Tuning an antibody against a HotDog domain

The starting design is an antibody Fv, a pair of heavy-chain and light-chain variable domains, lying across the strands and loops of a HotDog ACOT-type domain-containing protein from the PVC group. All structures and binding outcomes here are computed, and none has been measured.

Target: MKTYGHHIIVRQEHLNQYGYLFGGHVLSVIDGLAYIASVRTFPGRNFVTRAIEHAEFMAPARLGDLIEFQFGVERVGITSVVVRVKMFVRCGSCKGTGNLSFDGKIVMVCVDAEGCPVPVERRPAK

Starting design: VH: QVQLQQSGAELAKPGASVNLSCKASGYTSTDVSMHWVKQRPGQGLEWIGYIILSNSYTSYNQQFKDKATLTADKSSSTAYMQLSRLTYEDSSVYYCARPDLRDNPFSDYLDVWGTGTTVTVSS VL: DVLMTQIPLSLPVSLGDQASISCRSSQNLLGDDGDNYLEWYLQKPGQSPKLLIYKASNRFSGVPDRFSGSGSGTDFTLKISRVEAEDLGVYYCFQTYSKVKTFGSGTKLEIK

Predicted starting complex, target first:
Amino acid sequence: MKTYGHHIIVRQEHLNQYGYLFGGHVLSVIDGLAYIASVRTFPGRNFVTRAIEHAEFMAPARLGDLIEFQFGVERVGITSVVVRVKMFVRCGSCKGTGNLSFDGKIVMVCVDAEGCPVPVERRPAK
Amino acid sequence: QVQLQQSGAELAKPGASVNLSCKASGYTSTDVSMHWVKQRPGQGLEWIGYIILSNSYTSYNQQFKDKATLTADKSSSTAYMQLSRLTYEDSSVYYCARPDLRDNPFSDYLDVWGTGTTVTVSS
Amino acid sequence: DVLMTQIPLSLPVSLGDQASISCRSSQNLLGDDGDNYLEWYLQKPGQSPKLLIYKASNRFSGVPDRFSGSGSGTDFTLKISRVEAEDLGVYYCFQTYSKVKTFGSGTKLEIK
């Protein structure tokens, strides 16, 4: 399984009313990362999000926290891929493992120009 | 290789509380679930719950929600379970278990198990 | 909670026999991700449980190929093609689909 990393810093504009990183923003980032993993695995294909499963938000993140995402394609179906995403709150001045704060699976469906599901693998035709 | 070292046997009276510990050793991440499992003598396995060592996030089986309290010490890679208001039904072996994560950082399976801690509740 | 029912509760065998153990879930364990959230564990006498099968059909590393898992949704089977003495013990299915995880009742594989 190929894994990828992505880092962000929690910014003021992405806080909820309690001063924590807004879960909706986390999901927006995760959706983009799932797309990236999908197209890097199957270049030239287009994907849309079908579902998010077994998603757990475990710990809050605060302004200025360093966030690390680890993600990759965990399963390849006929017309879909499943991307696993973990998010970690890392100490900005520390080295080592941080706090796991999100874990979930994103189901991405390969689609044609009309939005209809198509096989993820290229057809043997020019 | 990850190993789990569980605390020693406990003998307690009805109504008391006991604290069990489970320490991970070897190369280990603390961004991992530590699960607790009960086994009464001659009976099957019962899932109690888990705690994420790094953030203390917990998930409980509802049947154990008022019986077991899970905590963690991230710095020592140790999970704890307190069993409260003990009854004779709490006499069991209690296991901890977790994913190894060395070969797959996304593993969810309980491939590392402690040797169990026996709790005996008697008058 | 998801109820996990195993059949049989006890399975007497002779060494070299094929064994088949059934596990039924009260709820569908097949996720939209296409995975079945079912695992099989073996607890040998006097030992801690050990993982055999994950995602219903994948053998864990080091598990002999005489073990195979099959099934989907609510009905699952563990087969042992040729039982050896080291295979004796209690087999548990374990669902991880719901937030509350549950073990099956167990199946004791023992010598006739």
């Amino acid at each position: 399984m190929k894994t990828y990393g992505h880092h962000i810093i929690v910014r003021q504009e992405h806080l909820n009313q309690y001063g924590y990183l807004f879960g909706g923003h986390v999901l927006s980032v995760i959706d983009g990362l799932a797309y990236i993993a999908s197209v890097r695995t199957f270049p030239g294909r287009n994907f849309v999000t079908r579902a998010i499963e077994h998603a757990e938000f475990m710990a809050p993140a605060r302004l200025g926290d360093l966030i690390e995402f680890q993600f990759g394609v965990e399963r390849v179906g006929i017309t879909s891929v499943v991307v696993r995403v973990k998010m970690f709150v890392r100490c900005g001045s520390c080295k080592g493992t941080g706090n796991l704060s999100f874990d979930g699976k994103i189901v991405m469906v390969c689609v044609d120009a009309e939005g209809c599901p198509v096989p993820v693998e290229r057809r043997p035709a020019k | 290789q990850v190993q789990l070292q569980q605390s020693g046997a406990e003998l307690a009276k009805p109504g008391a509380s006991v604290n069990l510990s489970c320490k991970a050793s070897g190369y280990t991440s603390t961004d991992v679930s530590m699960h607790w499992v009960k086994q009464r003598p001659g009976q099957g396995l019962e899932w109690i719950g888990y705690i994420i060592l790094s953030n203390s996030y917990t998930s409980y089986n509802q049947q154990f929600k008022d019986k077991a309290t899970l905590t963690a010490d991230k710095s020592s890679s140790t999970a704890y379970m307190q069993l409260s208001r003990l009854t004779y039904e709490d006499s069991s072996v209690y296991y901890c278990a977790r994913p190894d994560l060395r070969d797959n950082p996304f593993s969810d399976y309980l491939d590392v198990w402690g040797t169990g801690t026996t709790v005996t509740v008697s008058s | 909670d998801v109820l996990m029912t195993q059949i049989p509760l006890s399975l007497p065998v002779s060494l070299g026999d094929q064994a088949s153990i059934s596990c039924r879930s009260s709820q569908n364990l097949l996720g939209d991700d296409g995975d079945n959230y079912l695992e099989w564990y073996l607890q040998k006498p006097g030992q801690s449980p050990k993982l055999l099968i994950y995602k219903a059909s994948n053998r864990f590393s080091g598990v002999p190929d005489r073990f195979s898992g099959s099934g989907s949704g609510t009905d699952f089977t563990l087969k042992i093609s040729r039982v050896e003495a080291e295979d004796l013990g209690v087999y548990y299915c374990f669902q991880t689909y719901s937030k509350v995880k549950t073990f099956g009742s167990g199946t004791k594989l023992e010598i006739k």

Numbering is sequential along each chain, not by an antibody scheme. Heavy-chain CDR-H1 and CDR-H2 meet the target loops around M58 and L100, while CDR-H3 rests by target R84 and K86. Light-chain CDR-L1 brings a cluster of aspartates to target E53, R75 and K105, and CDR-L3 touches target H54. Each mutant is made from the best design so far, the incumbent, and compared with it.

Heavy-chain F106 rests against target M1, T3, Q70, F71, R84 and K86, and the backbone of light-chain G34 hydrogen-bonds to target R75. Would heavy-chain F106V + light-chain G34R be expected to mature affinity?

Prediction: No, modelled affinity erodes sharply, and the starting design stays. No reliable bound arrangement emerges. Valine may leave the ring's space unfilled, and arginine may repel target R75, but the effects cannot be separated.

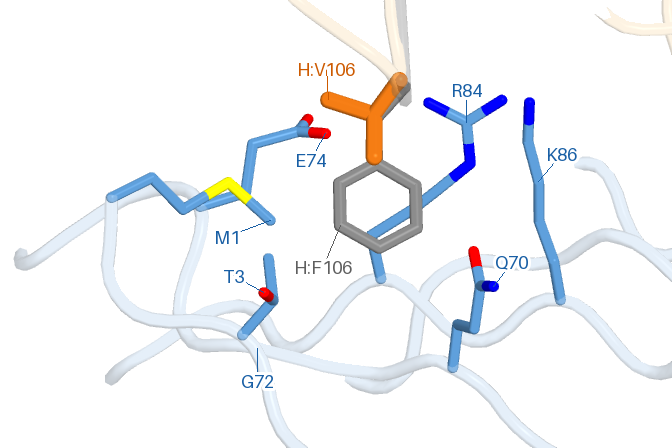
Heavy-chain F106V is overlaid on the incumbent's pose near target T3, R84 and K86, with the old side chain gray, the new one orange and target residues blue. These views use one predicted model apiece and draw its polar contacts as dashes; a bond that most other predictions lack is treated as absent in the text.

Light-chain Y97 lies against target H54 and hydrogen-bonds to it through its own backbone. How would light-chain Y97L change engagement with the target?

Prediction: It weakens the expected engagement and is dropped. Leucine only grazes the histidine, and the hydrogen bond is gone, suggesting that a branched hydrocarbon fits here less well than a flat ring.

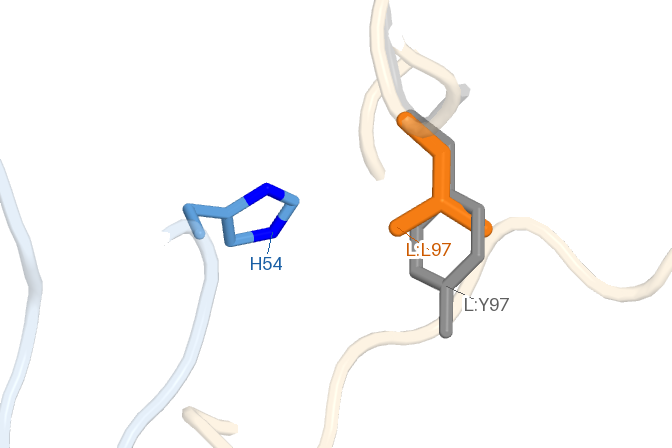
Light-chain Y97L is shown beside target H54.

Heavy-chain I52 just brushes target M58 and L100. Does heavy-chain I52V weaken predicted binding?

Prediction: No, binding looks unaffected, so the incumbent stays. Valine makes the same faint contacts, and the carbon it lacks probably contributes little.

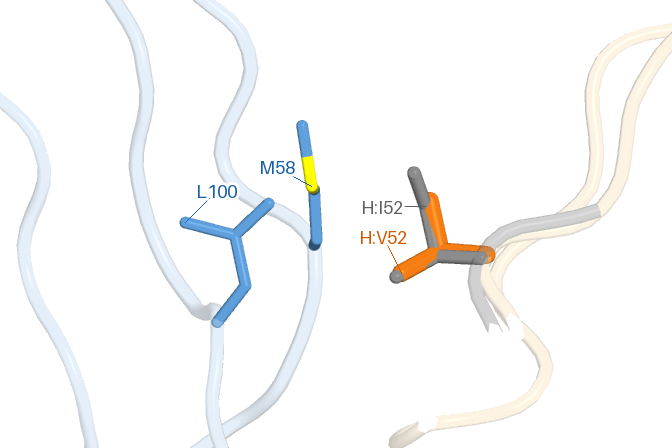
Heavy-chain I52V is shown with target M58 and L100.

Light-chain Y37 leans on target H54 and hydrogen-bonds to target K105. Is modelled binding lower or higher after light-chain Y37I?

Prediction: Much lower, and tyrosine is retained. The mutant cannot be placed on the target with confidence. Isoleucine has neither the ring nor the hydroxyl, so it probably cannot span the two target residues.

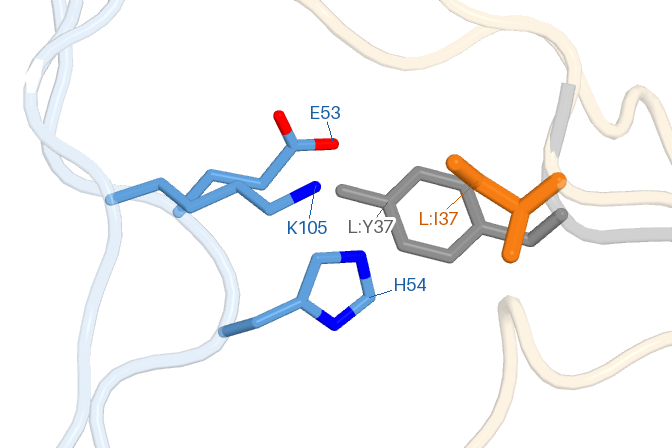
Light-chain Y37I is shown near target E53, H54 and K105.

Heavy-chain F106 covers the patch formed by target M1, T3, Q70, F71, R84 and K86, with its backbone hydrogen-bonded to R84. Can heavy-chain F106W be expected to out-bind the incumbent?

Prediction: Yes, it can, and it becomes the incumbent. Tryptophan keeps those contacts and adds a hydrogen bond to target T3. Its indole offers a broad face along with an NH donor, which likely suits this partly polar patch.

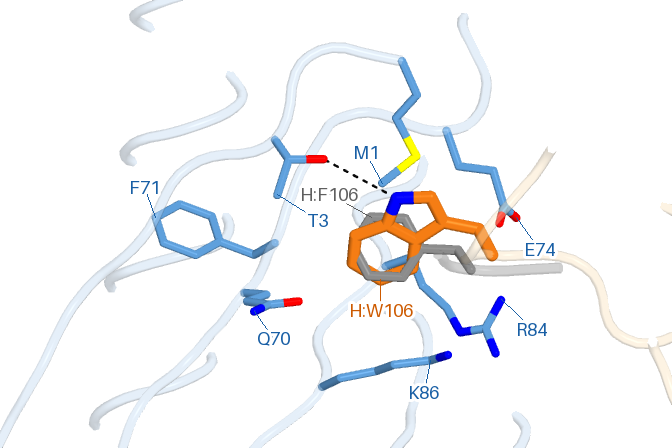
Heavy-chain F106W is shown among target M1, T3, Q70, F71, R84 and K86.

In this incumbent, heavy-chain D31 touches target F88 and L100 and hydrogen-bonds to target T97 and the L100 backbone. Would heavy-chain D31N count as an affinity-maturing substitution?

Prediction: Yes, computed affinity improves, and the substitution is carried forward. Asparagine gives up the bond to target T97, adds contact with N99, and bonds to the backbones of both G98 and L100. A likely reason is that its amide can donate hydrogen bonds to backbone carbonyls, which a charged aspartate cannot.

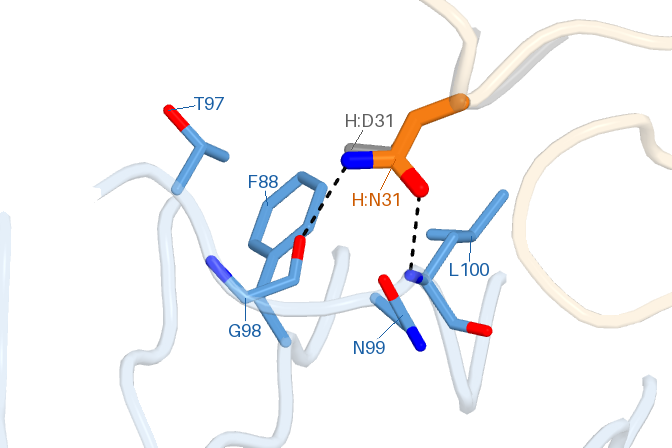
Heavy-chain D31N is shown with target F88 and the loop from T97 to L100.

Heavy-chain N55 touches target A59 and hydrogen-bonds to the target L100 backbone, while the backbone of light-chain G34 bonds to target R75. What would heavy-chain N55M + light-chain G34Q do to engagement?

Prediction: Modelled engagement weakens greatly, and neither substitution is kept. There is no dependable complex to inspect. Methionine lacks asparagine's amide, and glutamine may strain a turn that needs glycine; either or both could be responsible.

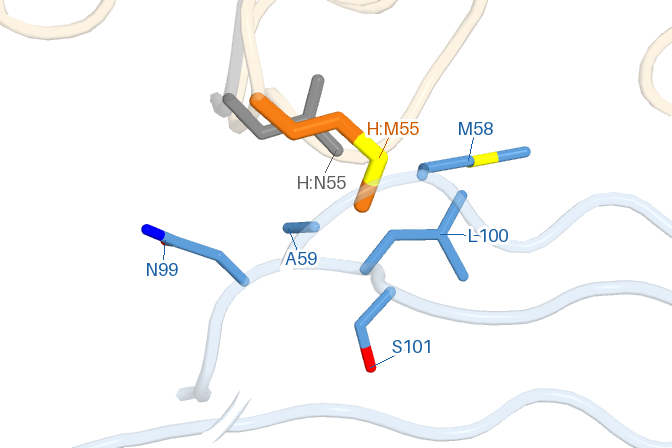
Heavy-chain N55M is overlaid on the incumbent's pose near target A59, N99 and L100.

Light-chain D33 forms a salt bridge with target K105, touches V82 and bonds through its backbone to R75, all close to the target's acidic E53. Does light-chain D33E weaken computed binding?

Prediction: Yes, severely, so aspartate stays. Glutamate keeps the contacts with target V82 and R75 but loses K105, and the antibody shifts on the target. Since the charge is unchanged, the extra length probably spoils the salt bridge's geometry.

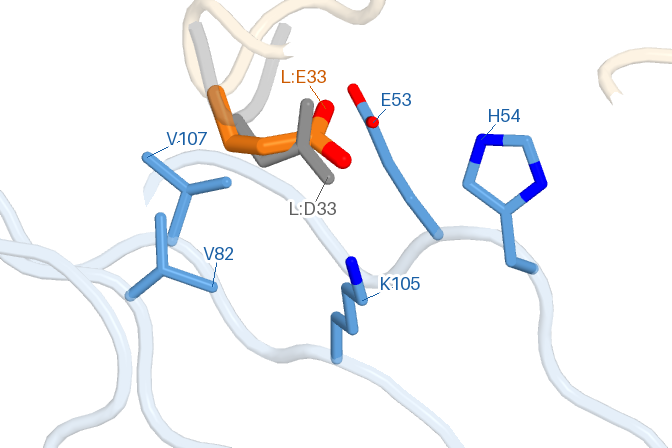
Light-chain D33E is shown with target E53, V82 and K105.

Heavy-chain N55 contacts target A59 and the L100 backbone. Light-chain Y37 rests on target H54 and hydrogen-bonds to both H54 and K105. Is predicted binding lower or higher after heavy-chain N55T + light-chain Y37N?

Prediction: Lower, and the incumbent holds. Threonine touches target A59 and N99 but loses the backbone bond. The light-chain asparagine keeps only a hydrogen bond to target H54, and light-chain Y97 also loses its packing there. Both replacements may be too short, though their shares of the loss are unknown.

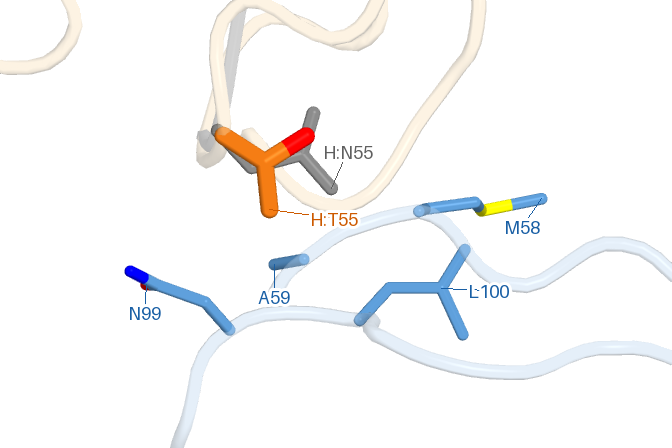
Heavy-chain N55T is shown near target A59, N99 and L100.

Heavy-chain Y57 hydrogen-bonds to target E56 and lies against M58, while the backbone of heavy-chain P105 bonds to target K86. Can heavy-chain Y57W + P105N out-bind the incumbent?

Prediction: No, it is expected to fall far short and is discarded. No convincing placement is found. Tryptophan removes the tyrosine hydroxyl and losing proline may loosen CDR-H3, but neither explanation is tested alone.

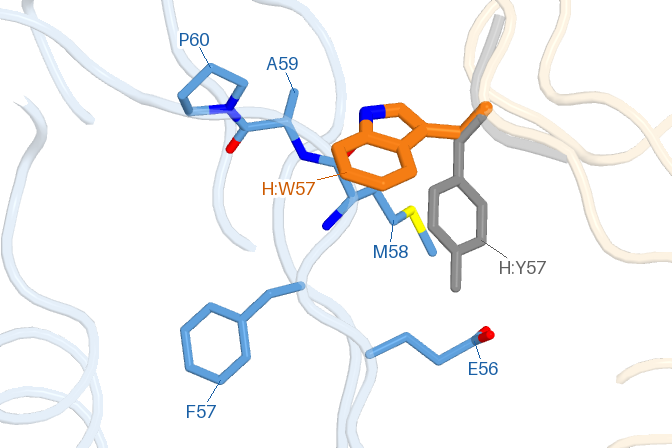
Heavy-chain Y57W is overlaid on the incumbent's pose beside target E56, F57 and M58.

Heavy-chain S54 touches target N99, and heavy-chain D108 forms a salt bridge with target R84 near the like-charged target D103. Would heavy-chain S54K + D108N mature affinity?

Prediction: No, expected affinity drops steeply, and the pair is left behind. The bound arrangement is uncertain. Losing the salt bridge may outweigh any relief from repulsion, or lysine may crowd the target loop.

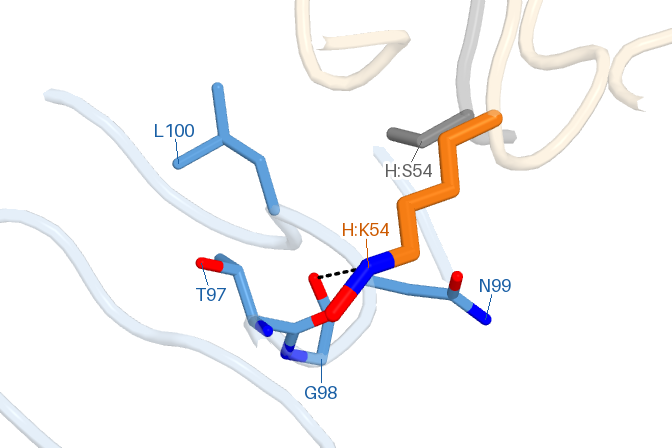
Heavy-chain S54K is shown beside target T97, G98, N99 and L100.

Light-chain G31 hardly reaches target E53. Light-chain D32 bonds to that glutamate through its backbone but also puts a negative charge beside it. How would light-chain G31S + D32L change engagement?

Prediction: It strengthens modelled engagement, making this the incumbent. Serine hydrogen-bonds to target H54, and leucine settles against E53. Elsewhere, heavy-chain S54 gains a bond from its backbone to target N99, while light-chain D35 loses its salt bridge with target K105. Reduced repulsion and the new bonds plausibly help, but the credit belongs to the pair.

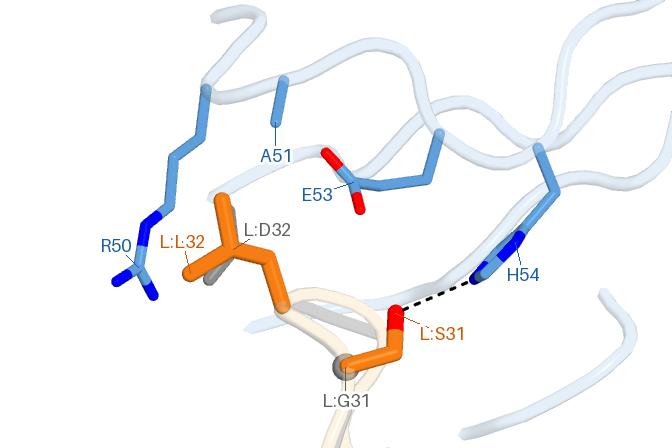
Light-chain G31S + D32L is shown with target R50, A51, E53 and H54.

Heavy-chain N55 still hydrogen-bonds to the backbone of target L100. Does heavy-chain N55D weaken expected binding?

Prediction: Yes, by a wide margin, so asparagine remains. The mutant has no well-defined position on the target. Aspartate is nearly the same shape, which points to the lost donor or the added charge. The methionine and threonine tried here also lack the amide.

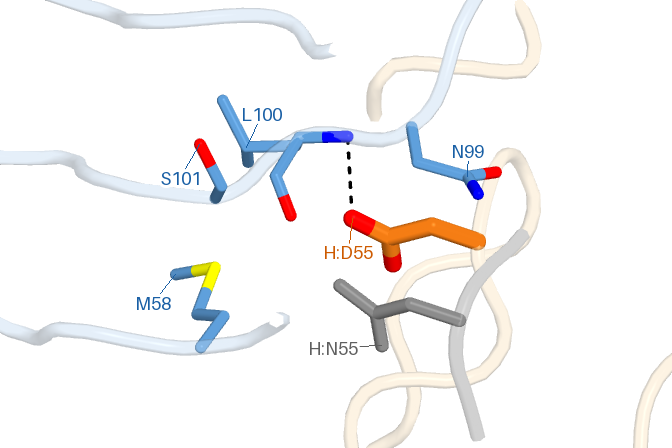
Heavy-chain N55D is shown near target M58, N99, L100 and S101.

Heavy-chain S54 now both touches and hydrogen-bonds to target N99, while light-chain Y37 links target H54 and K105. Is computed binding lower or higher after heavy-chain S54G + light-chain Y37L?

Prediction: Far lower, and the incumbent is unchanged. No trustworthy complex results. Leucine, like isoleucine, presumably cannot replace tyrosine's reach and hydrogen bonding, although glycine may also make CDR-H2 too flexible.

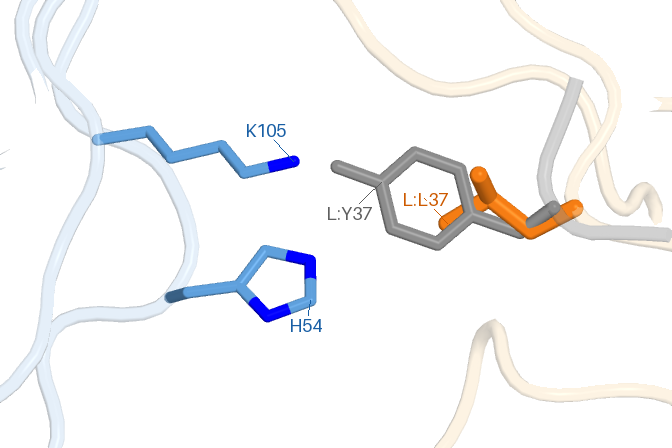
Light-chain Y37L is shown with target H54 and K105.

Light-chain Y97 sits against target H54, now without its backbone hydrogen bond. Can light-chain Y97R out-bind the incumbent?

Prediction: No, predicted binding roughly ties, and tyrosine stays. Arginine only skims target E53 and H54, but light-chain S31 gains a hydrogen bond to E53. That may offset the lost packing, a compensation not seen with leucine in the earlier background.

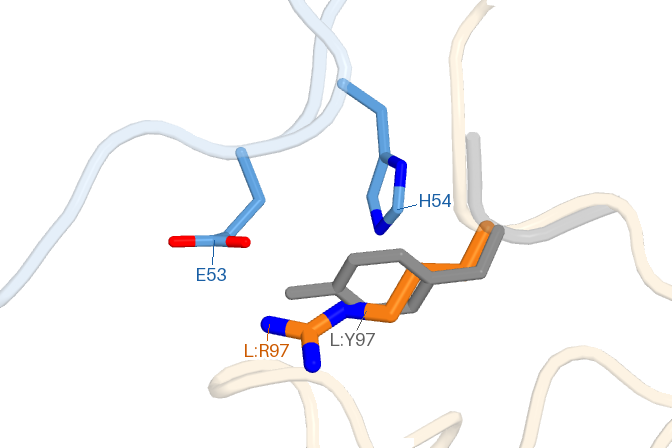
Light-chain Y97R is shown beside target E53 and H54.

The best design overall combines heavy-chain D31N + F106W with light-chain G31S + D32L. It is predicted to bind far better than the starting design, with a confidently modelled interface.

Final design: VH: QVQLQQSGAELAKPGASVNLSCKASGYTSTNVSMHWVKQRPGQGLEWIGYIILSNSYTSYNQQFKDKATLTADKSSSTAYMQLSRLTYEDSSVYYCARPDLRDNPWSDYLDVWGTGTTVTVSS VL: DVLMTQIPLSLPVSLGDQASISCRSSQNLLSLDGDNYLEWYLQKPGQSPKLLIYKASNRFSGVPDRFSGSGSGTDFTLKISRVEAEDLGVYYCFQTYSKVKTFGSGTKLEIK

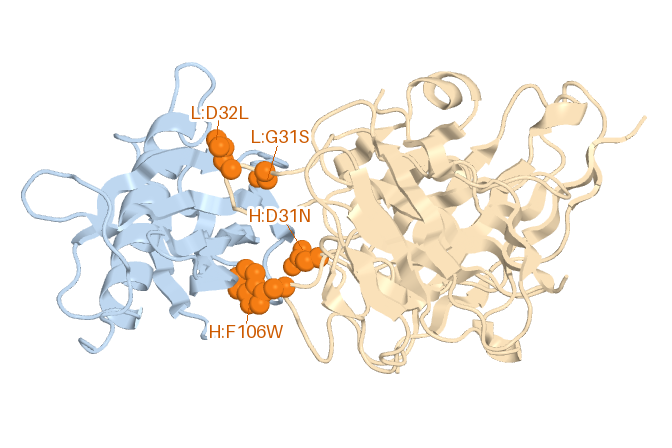
The final complex shows the target in pale blue and the binder in pale orange, with side chains that differ from the start as orange spheres.

On the heavy chain, the predictions favor a large aromatic at 106, preferably tryptophan, to cover the patch around target T3, R84 and K86. They favor asparagine at 31 and 55, where neutral amides meet the target backbone around L100. Heavy-chain S54, Y57, P105 and D108 look worth keeping, though each is changed only as part of a pair. Heavy-chain 52 accepts either isoleucine or valine.

On the light chain, the predictions favor aspartate at 33 and tyrosine at 37 to hold target K105, and serine at 31 together with leucine at 32 beside target H54 and E53. Glycine is the safer choice at light-chain 34, again on paired evidence, while 97 tolerates arginine but fares worse with leucine. The changes to avoid are trading interface rings for smaller aliphatic side chains, lengthening light-chain D33 and putting a negative charge at heavy-chain 55.